Minibinder variants against a Chloroflexota STAS domain-containing protein

Target sequence: MNSDFKISSEQVQASVAVTVFHVSGWLDAQSEGQLLETARLAHDEGARYLLIDMSGLDTLTSAGMRALQKVYQMYTPKDEQVKVAHLKLCNAPPQIYNVLGITGFLQNIKMYESLDDAVESFGGE

Starting binder sequence: SEKDDDPFESEGYAKQFLKNLISILESGKQSKEAKDFIKYLKKLYNDKEKKLLWKDFKEVSKGFIYIAENHGYKKHPQAQEAAKYLKILVYN

Folding the sequences together gives this model.
Amino acid sequence: MNSDFKISSEQVQASVAVTVFHVSGWLDAQSEGQLLETARLAHDEGARYLLIDMSGLDTLTSAGMRALQKVYQMYTPKDEQVKVAHLKLCNAPPQIYNVLGITGFLQNIKMYESLDDAVESFGGE
Amino acid sequence: SEKDDDPFESEGYAKQFLKNLISILESGKQSKEAKDFIKYLKKLYNDKEKKLLWKDFKEVSKGFIYIAENHGYKKHPQAQEAAKYLKILVYN
Repeated sequence: MNSDFKISSEQVQASVAVTVFHVSGWLDAQSEGQLLETARLAHDEGARYLLIDMSGLDTLTSAGMRALQKVYQMYTPKDEQVKVAHLKLCNAPPQIYNVLGITGFLQNIKMYESLDDAVESFGGE
Repeated sequence: SEKDDDPFESEGYAKQFLKNLISILESGKQSKEAKDFIKYLKKLYNDKEKKLLWKDFKEVSKGFIYIAENHGYKKHPQAQEAAKYLKILVYN
């Protein structure tokens, strides 16, 4: 019950096509696989710019952070000469935002206070 | 486990994590135990050949929590807050 992690996906056309995952519940060891598989399927279908809306997350564990890092690696091309951000986050609840801050996670993955600001930021690097 | 043997993250994130912890502890009055732990963190930070793994992240976090709770930081808001967040990550 407390691990009913859910992802809903939508496409938003901005300067680039942005895939948005709206996540809710617990991102932990039990839900890690669902996030990774959903991200992989979207990437296989052509997604290149991913925004994770964290407004519905109740809990983020170390396994959940590991999953986010794997999604970051999945979406970040290794041979790109001009680095642009392919993964962004938005709407993290305060406790989750602070966890991501203390761990250094947000050095390379930008967090936004709104979905609209995050979507509009893609392509403007 | 094998997942704990995965890299904590690419270079940069791990160094920033260590830097954050060192900065918090140095902003308080340092007991002998805190000074020893800071030396350990600085050794990790400066070791260009060591790649931090998830098991190292957990071990460092547990060490920080222990220092923050037992060795002079009970009235240090930043250390207490950081320990609270690291507990969520380490003990779940």

The site on this STAS domain-containing protein spans two largely helical stretches, T59 to Y72 and Q95 to I109. The target's M65, V99, I102 and F105 offer nonpolar surface, alongside polar R66, Q69 and N108. All structures and outcomes here are computed, and nothing is measured. Each mutant changes the binder and is compared with the parent sequence, the best design so far.

What happens with G12→S, at a helix 1 glycine that has no steady target contact? The modelled interface deteriorates, and the parent sequence stays. No reliable binding arrangement is predicted, so contacts cannot explain the result.

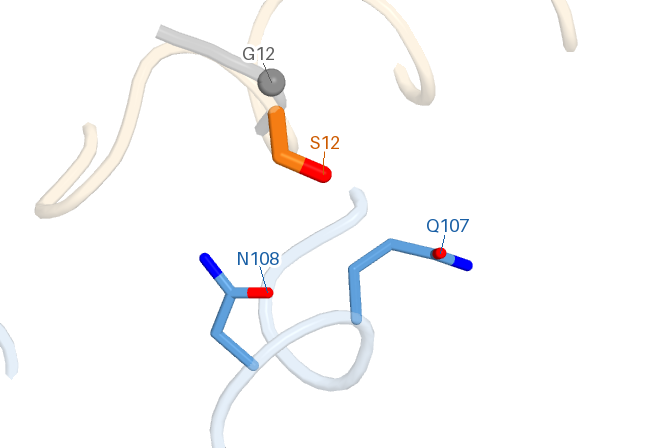
G12→S near target Q107 and N108, with the old residue gray, the new one orange and target residues blue. Only one of the repeated predictions is pictured each time, with dashes for its possible hydrogen bonds; the text counts only contacts that most of the models share.

How does N20→Y fare, replacing a helix 1 asparagine that hydrogen-bonds to the backbone of target I102? The modelled interface deteriorates sharply, so N20 remains. The mutant cannot be placed with confidence; tyrosine is probably too large for a spot so close to the target's backbone.

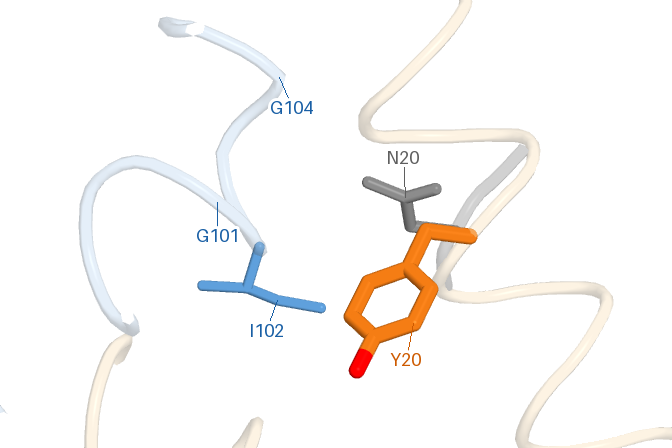
N20→Y overlaid on the parent, near target G101, I102 and G104.

What follows from Y13→M, where the helix 1 tyrosine rests against target G104 and F105? The modelled interface improves, and M13 is carried forward. Methionine keeps both contacts, while binder E11 gains a backbone hydrogen bond to target N108. A flexible chain may fit here more easily than a rigid ring.

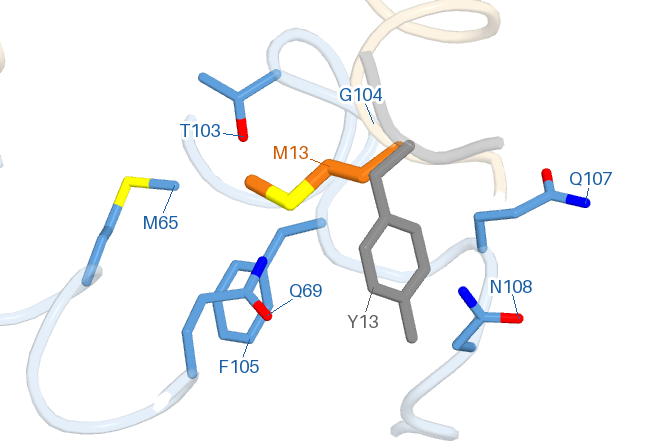
Y13→M beside target G104, F105 and N108.

In helix 4, Y85 touches target Q95, N98 and V99 and hydrogen-bonds to N98; what does Y85→L do? It improves the modelled interface and joins the parent sequence. Leucine touches N98 and V99 without the hydrogen bond, suggesting that compact nonpolar packing matters more here.

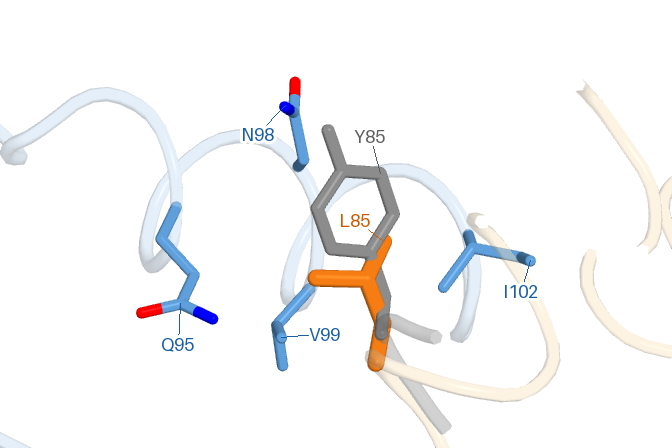
Y85→L beside target Q95, N98, V99 and I102.

What about E9→G, at a loop glutamate that only grazes target Q69? The modelled interface deteriorates, leaving E9 in place. Glycine brushes target Q69 and Q73, while binder K3 loses its salt bridge to target E32 and its contact with R66. Extra flexibility may unsettle this version of the loop.

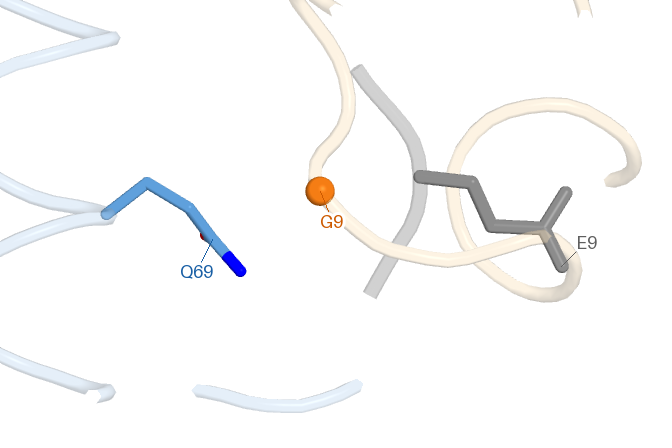
E9→G near target Q69.

Loop residue F8 makes a backbone hydrogen bond to target Q69; how does F8→Y compare? With tyrosine the modelled interface improves, and Y8 is kept. It lies against target M65 and hydrogen-bonds to the backbone of T103, so the added hydroxyl plausibly anchors the ring. Nearby hydrogen bonds also shift, with binder E11 losing one to target Y72.

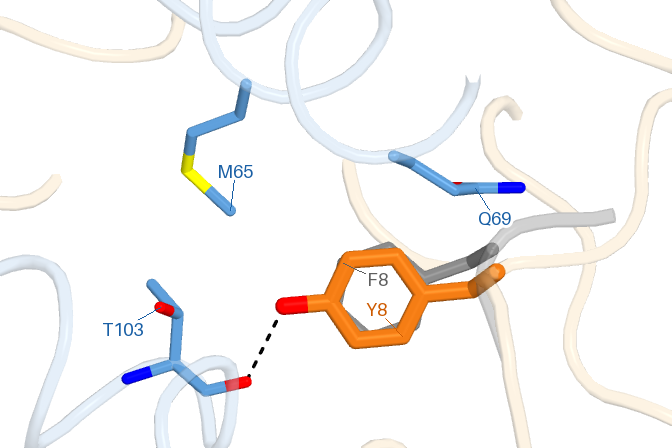
F8→Y beside target M65, Q69 and T103.

What comes of combining M13→R, F17→I and I88→E? In the parent sequence, M13 touches target G104 and F105, F17 meets target T103, and I88 in helix 4 skims target L60 and Q95. The modelled interface deteriorates greatly, and none is kept. No dependable complex is predicted. Charge beside nonpolar surface or loss of the F17 ring could be responsible, but their effects cannot be separated.

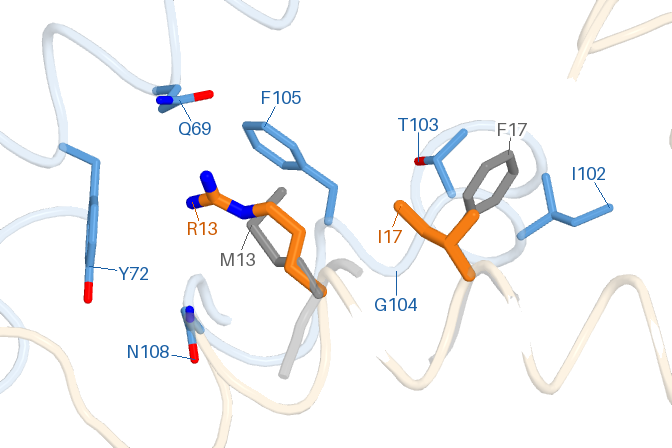
M13→R and F17→I overlaid on the parent, near target T103, G104 and F105.

How do E9→Y, W54→K and L86→H fare together? E9 now hydrogen-bonds to target Q69 and Q73; W54 in helix 3 covers target S62, M65 and R66 and bonds to Q69; L86 in helix 4 scarcely reaches target T103. The modelled interface deteriorates severely, and the parent sequence stands. The mutant's placement is uncertain. Trading a broad ring for a positive charge near target R66 is a plausible cause, though it is not tested alone.

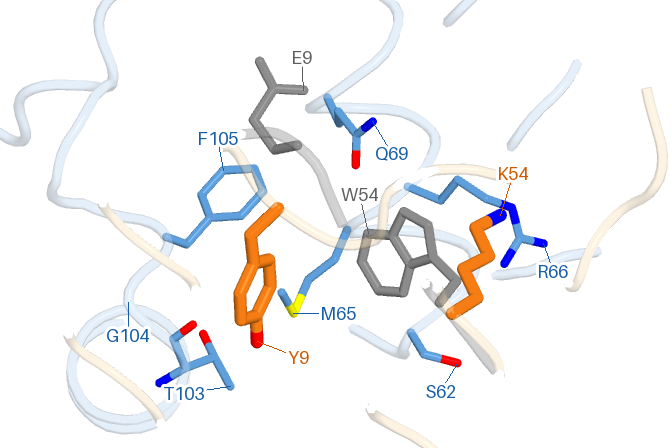
W54→K and E9→Y overlaid on the parent, near target M65, R66 and Q69.

What is the effect of K3→I, Y8→Q and N20→H? Loop residue K3 pairs with target E32 and touches R66, Y8 engages target M65 and T103, and N20 bonds to the backbone of target G101 and I102. The modelled interface deteriorates markedly, so all three are dropped. I3 still touches R66 and H20 touches I102, but their predecessors' polar bonds are gone, and Q8 has no steady contact. Losing several anchors at once probably accounts for the decline.

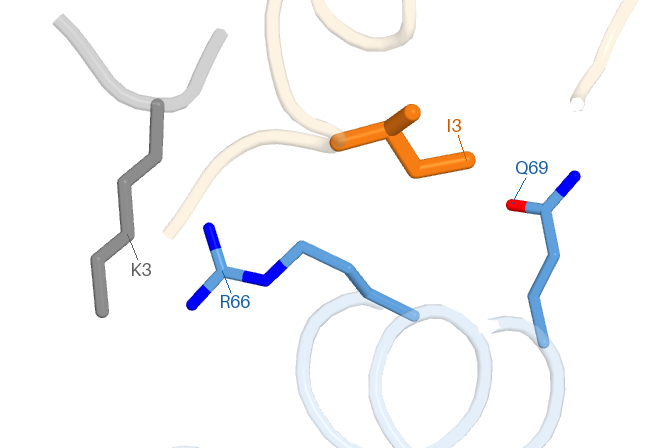
K3→I near target R66 and Q69, with the parent overlaid on the mutant.

L89 in helix 4 contacts target T61, S62, M65 and V99, and its backbone bonds to that of S62; what does L89→V change? The modelled interface improves, and V89 enters the parent sequence. Valine keeps all but the T61 contact, while binder Y8 and W54 reach target F105 and binder I88 meets target Q95. The shorter side chain may let its neighbours settle closer.

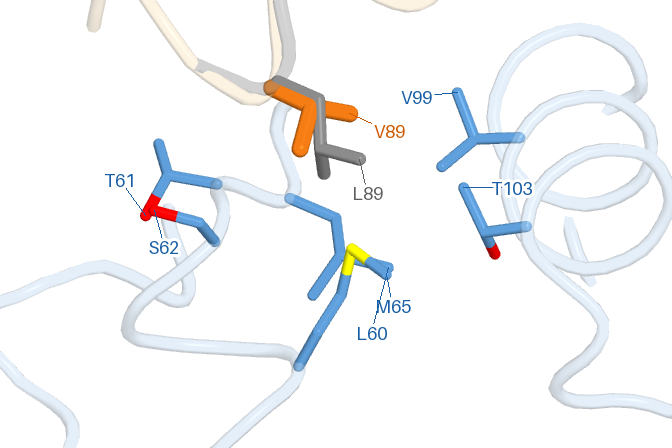
L89→V beside target T61, S62, M65 and V99.

What happens when W54→M replaces the ring spanning target S62, M65, R66, Q69 and F105? The modelled interface deteriorates, and tryptophan stays. Of those partners, methionine retains only S62. New contacts from binder D6 and Y8 apparently cannot make up for the ring's broad coverage.

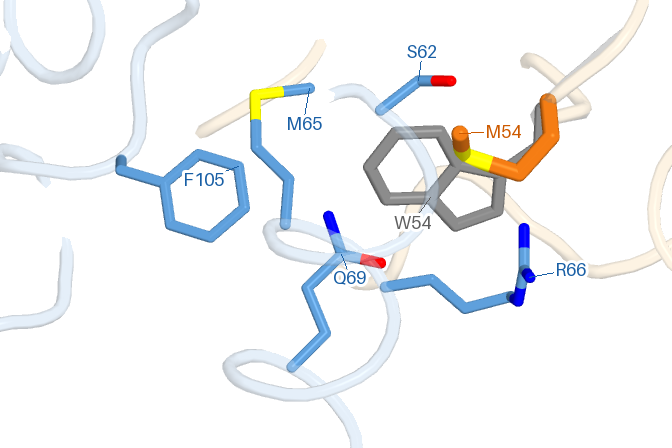
W54→M beside target S62, M65, R66, Q69 and F105.

How does a mutant with D6→F, E9→G and G12→S compare? Loop residue D6 forms a salt bridge with target K70, E9 makes a backbone hydrogen bond to target Q69, and G12 grazes target Q107 and N108. Together they improve the modelled interface, and all three mutations are carried forward. F6 lies against target R66, G9 keeps the backbone bond, and S12 hydrogen-bonds to Q107. Two of these mutations were unfavorable alone in earlier parents, so their effects seem to depend on context; no single one can take the credit.

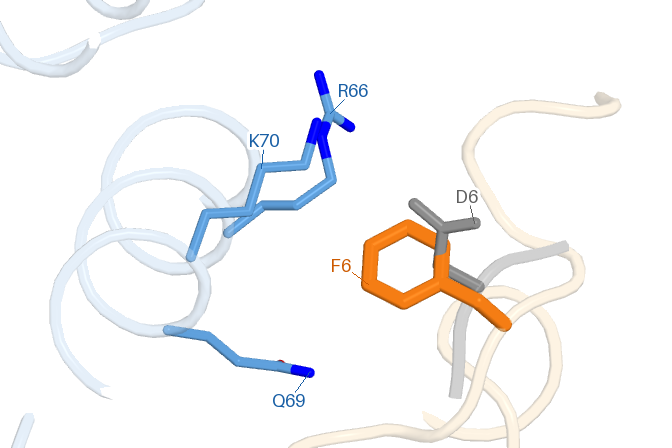
D6→F beside target R66, Q69 and K70.

M13 now touches target G104, F105, N108 and I109; what does M13→Y do in this setting? The modelled interface deteriorates steeply, and methionine is retained. Tyrosine hydrogen-bonds to target Q69 and reaches Q107 but loses I109. Binder Y8 also leaves target M65, and binder S12 loses its bond to Q107. The bulky ring may displace its neighbours, in line with the earlier comparison at this position.

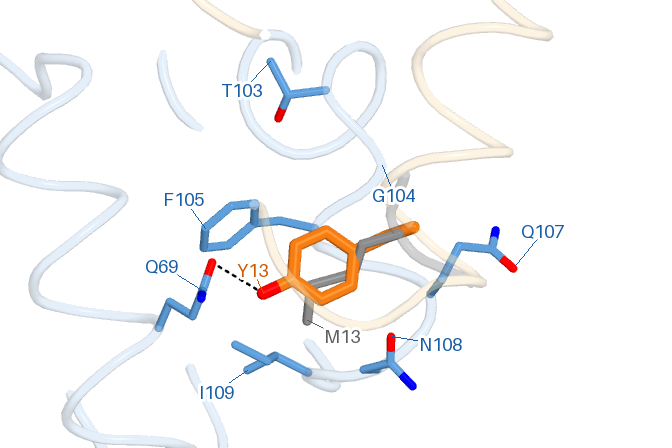
M13→Y beside target Q69, G104, F105, Q107 and N108.

What results from F6→E, M13→Q and D36→K? F6 rests on target R66, M13 occupies the patch around target F105, and D36 in helix 2 has no steady target contact. The modelled interface is about as good as before, and the parent sequence stays. E6 forms a salt bridge with target K70, Q13 keeps most of the packing and bonds to target Q69 and the F105 backbone, and K36 stays unengaged. Binder P7 and G9 lose backbone bonds to Q69, so gains and losses may cancel.

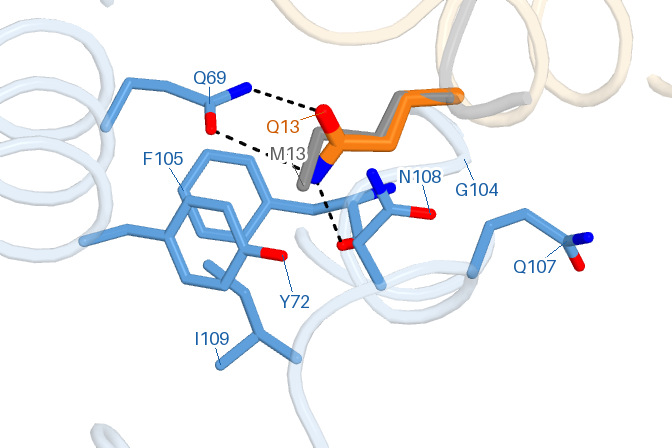
M13→Q beside target Q69, G104, F105 and N108.

How does I88→N fare, where isoleucine lightly brushes target T59, L60, T61 and Q95? The modelled interface holds roughly steady, and I88 remains. Asparagine's contacts are similarly faint, although binder V89 loses a backbone hydrogen bond to target S62. This side chain probably contributes little.

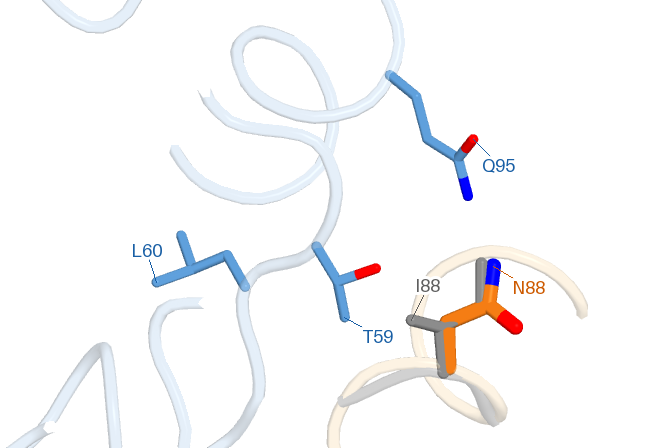
I88→N near target T59, L60 and Q95.

What about M13→V, shortening the side chain that meets target G104, F105, N108 and I109? Little changes in the quality of the modelled interface, so M13 stays. Valine keeps all but I109, and binder S12 switches its hydrogen bond from target Q107 to N108. Reaching I109 appears to be optional.

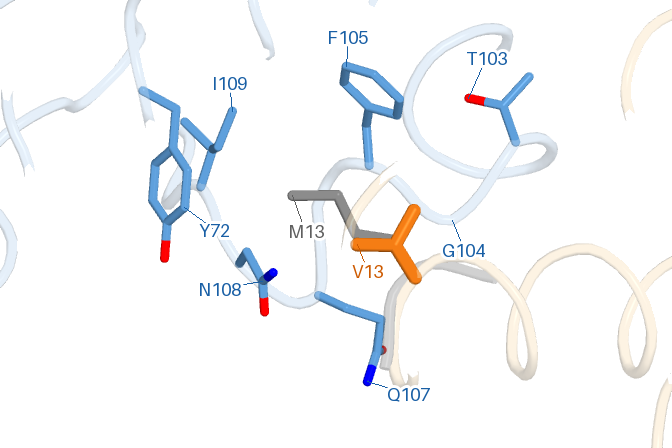
M13→V beside target G104, F105, N108 and I109.

The best design carries D6→F, F8→Y, E9→G, G12→S, Y13→M, Y85→L and L89→V. Its modelled interface is much improved over the start and is predicted with confidence.

Its sequence is: SEKDDFPYGSESMAKQFLKNLISILESGKQSKEAKDFIKYLKKLYNDKEKKLLWKDFKEVSKGFIYIAENHGYKKHPQAQEAAKLLKIVVYN

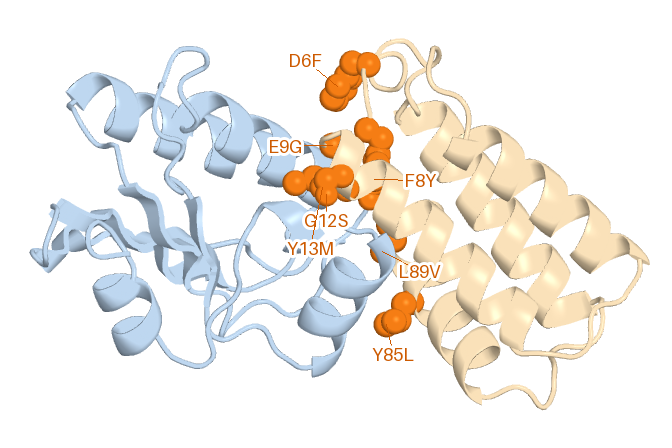
The whole final complex, with the target pale blue, the binder pale orange and side chains that differ from the start as orange spheres.

Against this target, the predictions favor broad aromatic cover of target M65 and F105, supplied by binder W54 and Y8, with the tyrosine also bonding to the target's backbone at T103. They favor compact aliphatic residues at binder positions 85 and 89, against target V99. Binder position 13 suits methionine, tolerates valine, and accepts glutamine in the one combination tried. Small, polar N20 ties the binder to the backbone of target G101 and I102, while binder F17 and F57 rest on target T103, though neither is tested alone.

The predictions disfavor tyrosine at binder positions 13 and 20, and the loss of tryptophan at 54. Positive charge at 13 or 54 is suspect, although it appears only in combined mutants. Binder positions 6, 9 and 12 are best judged together, and an added hydrogen bond is no guarantee of a better modelled interface when neighbouring contacts are lost.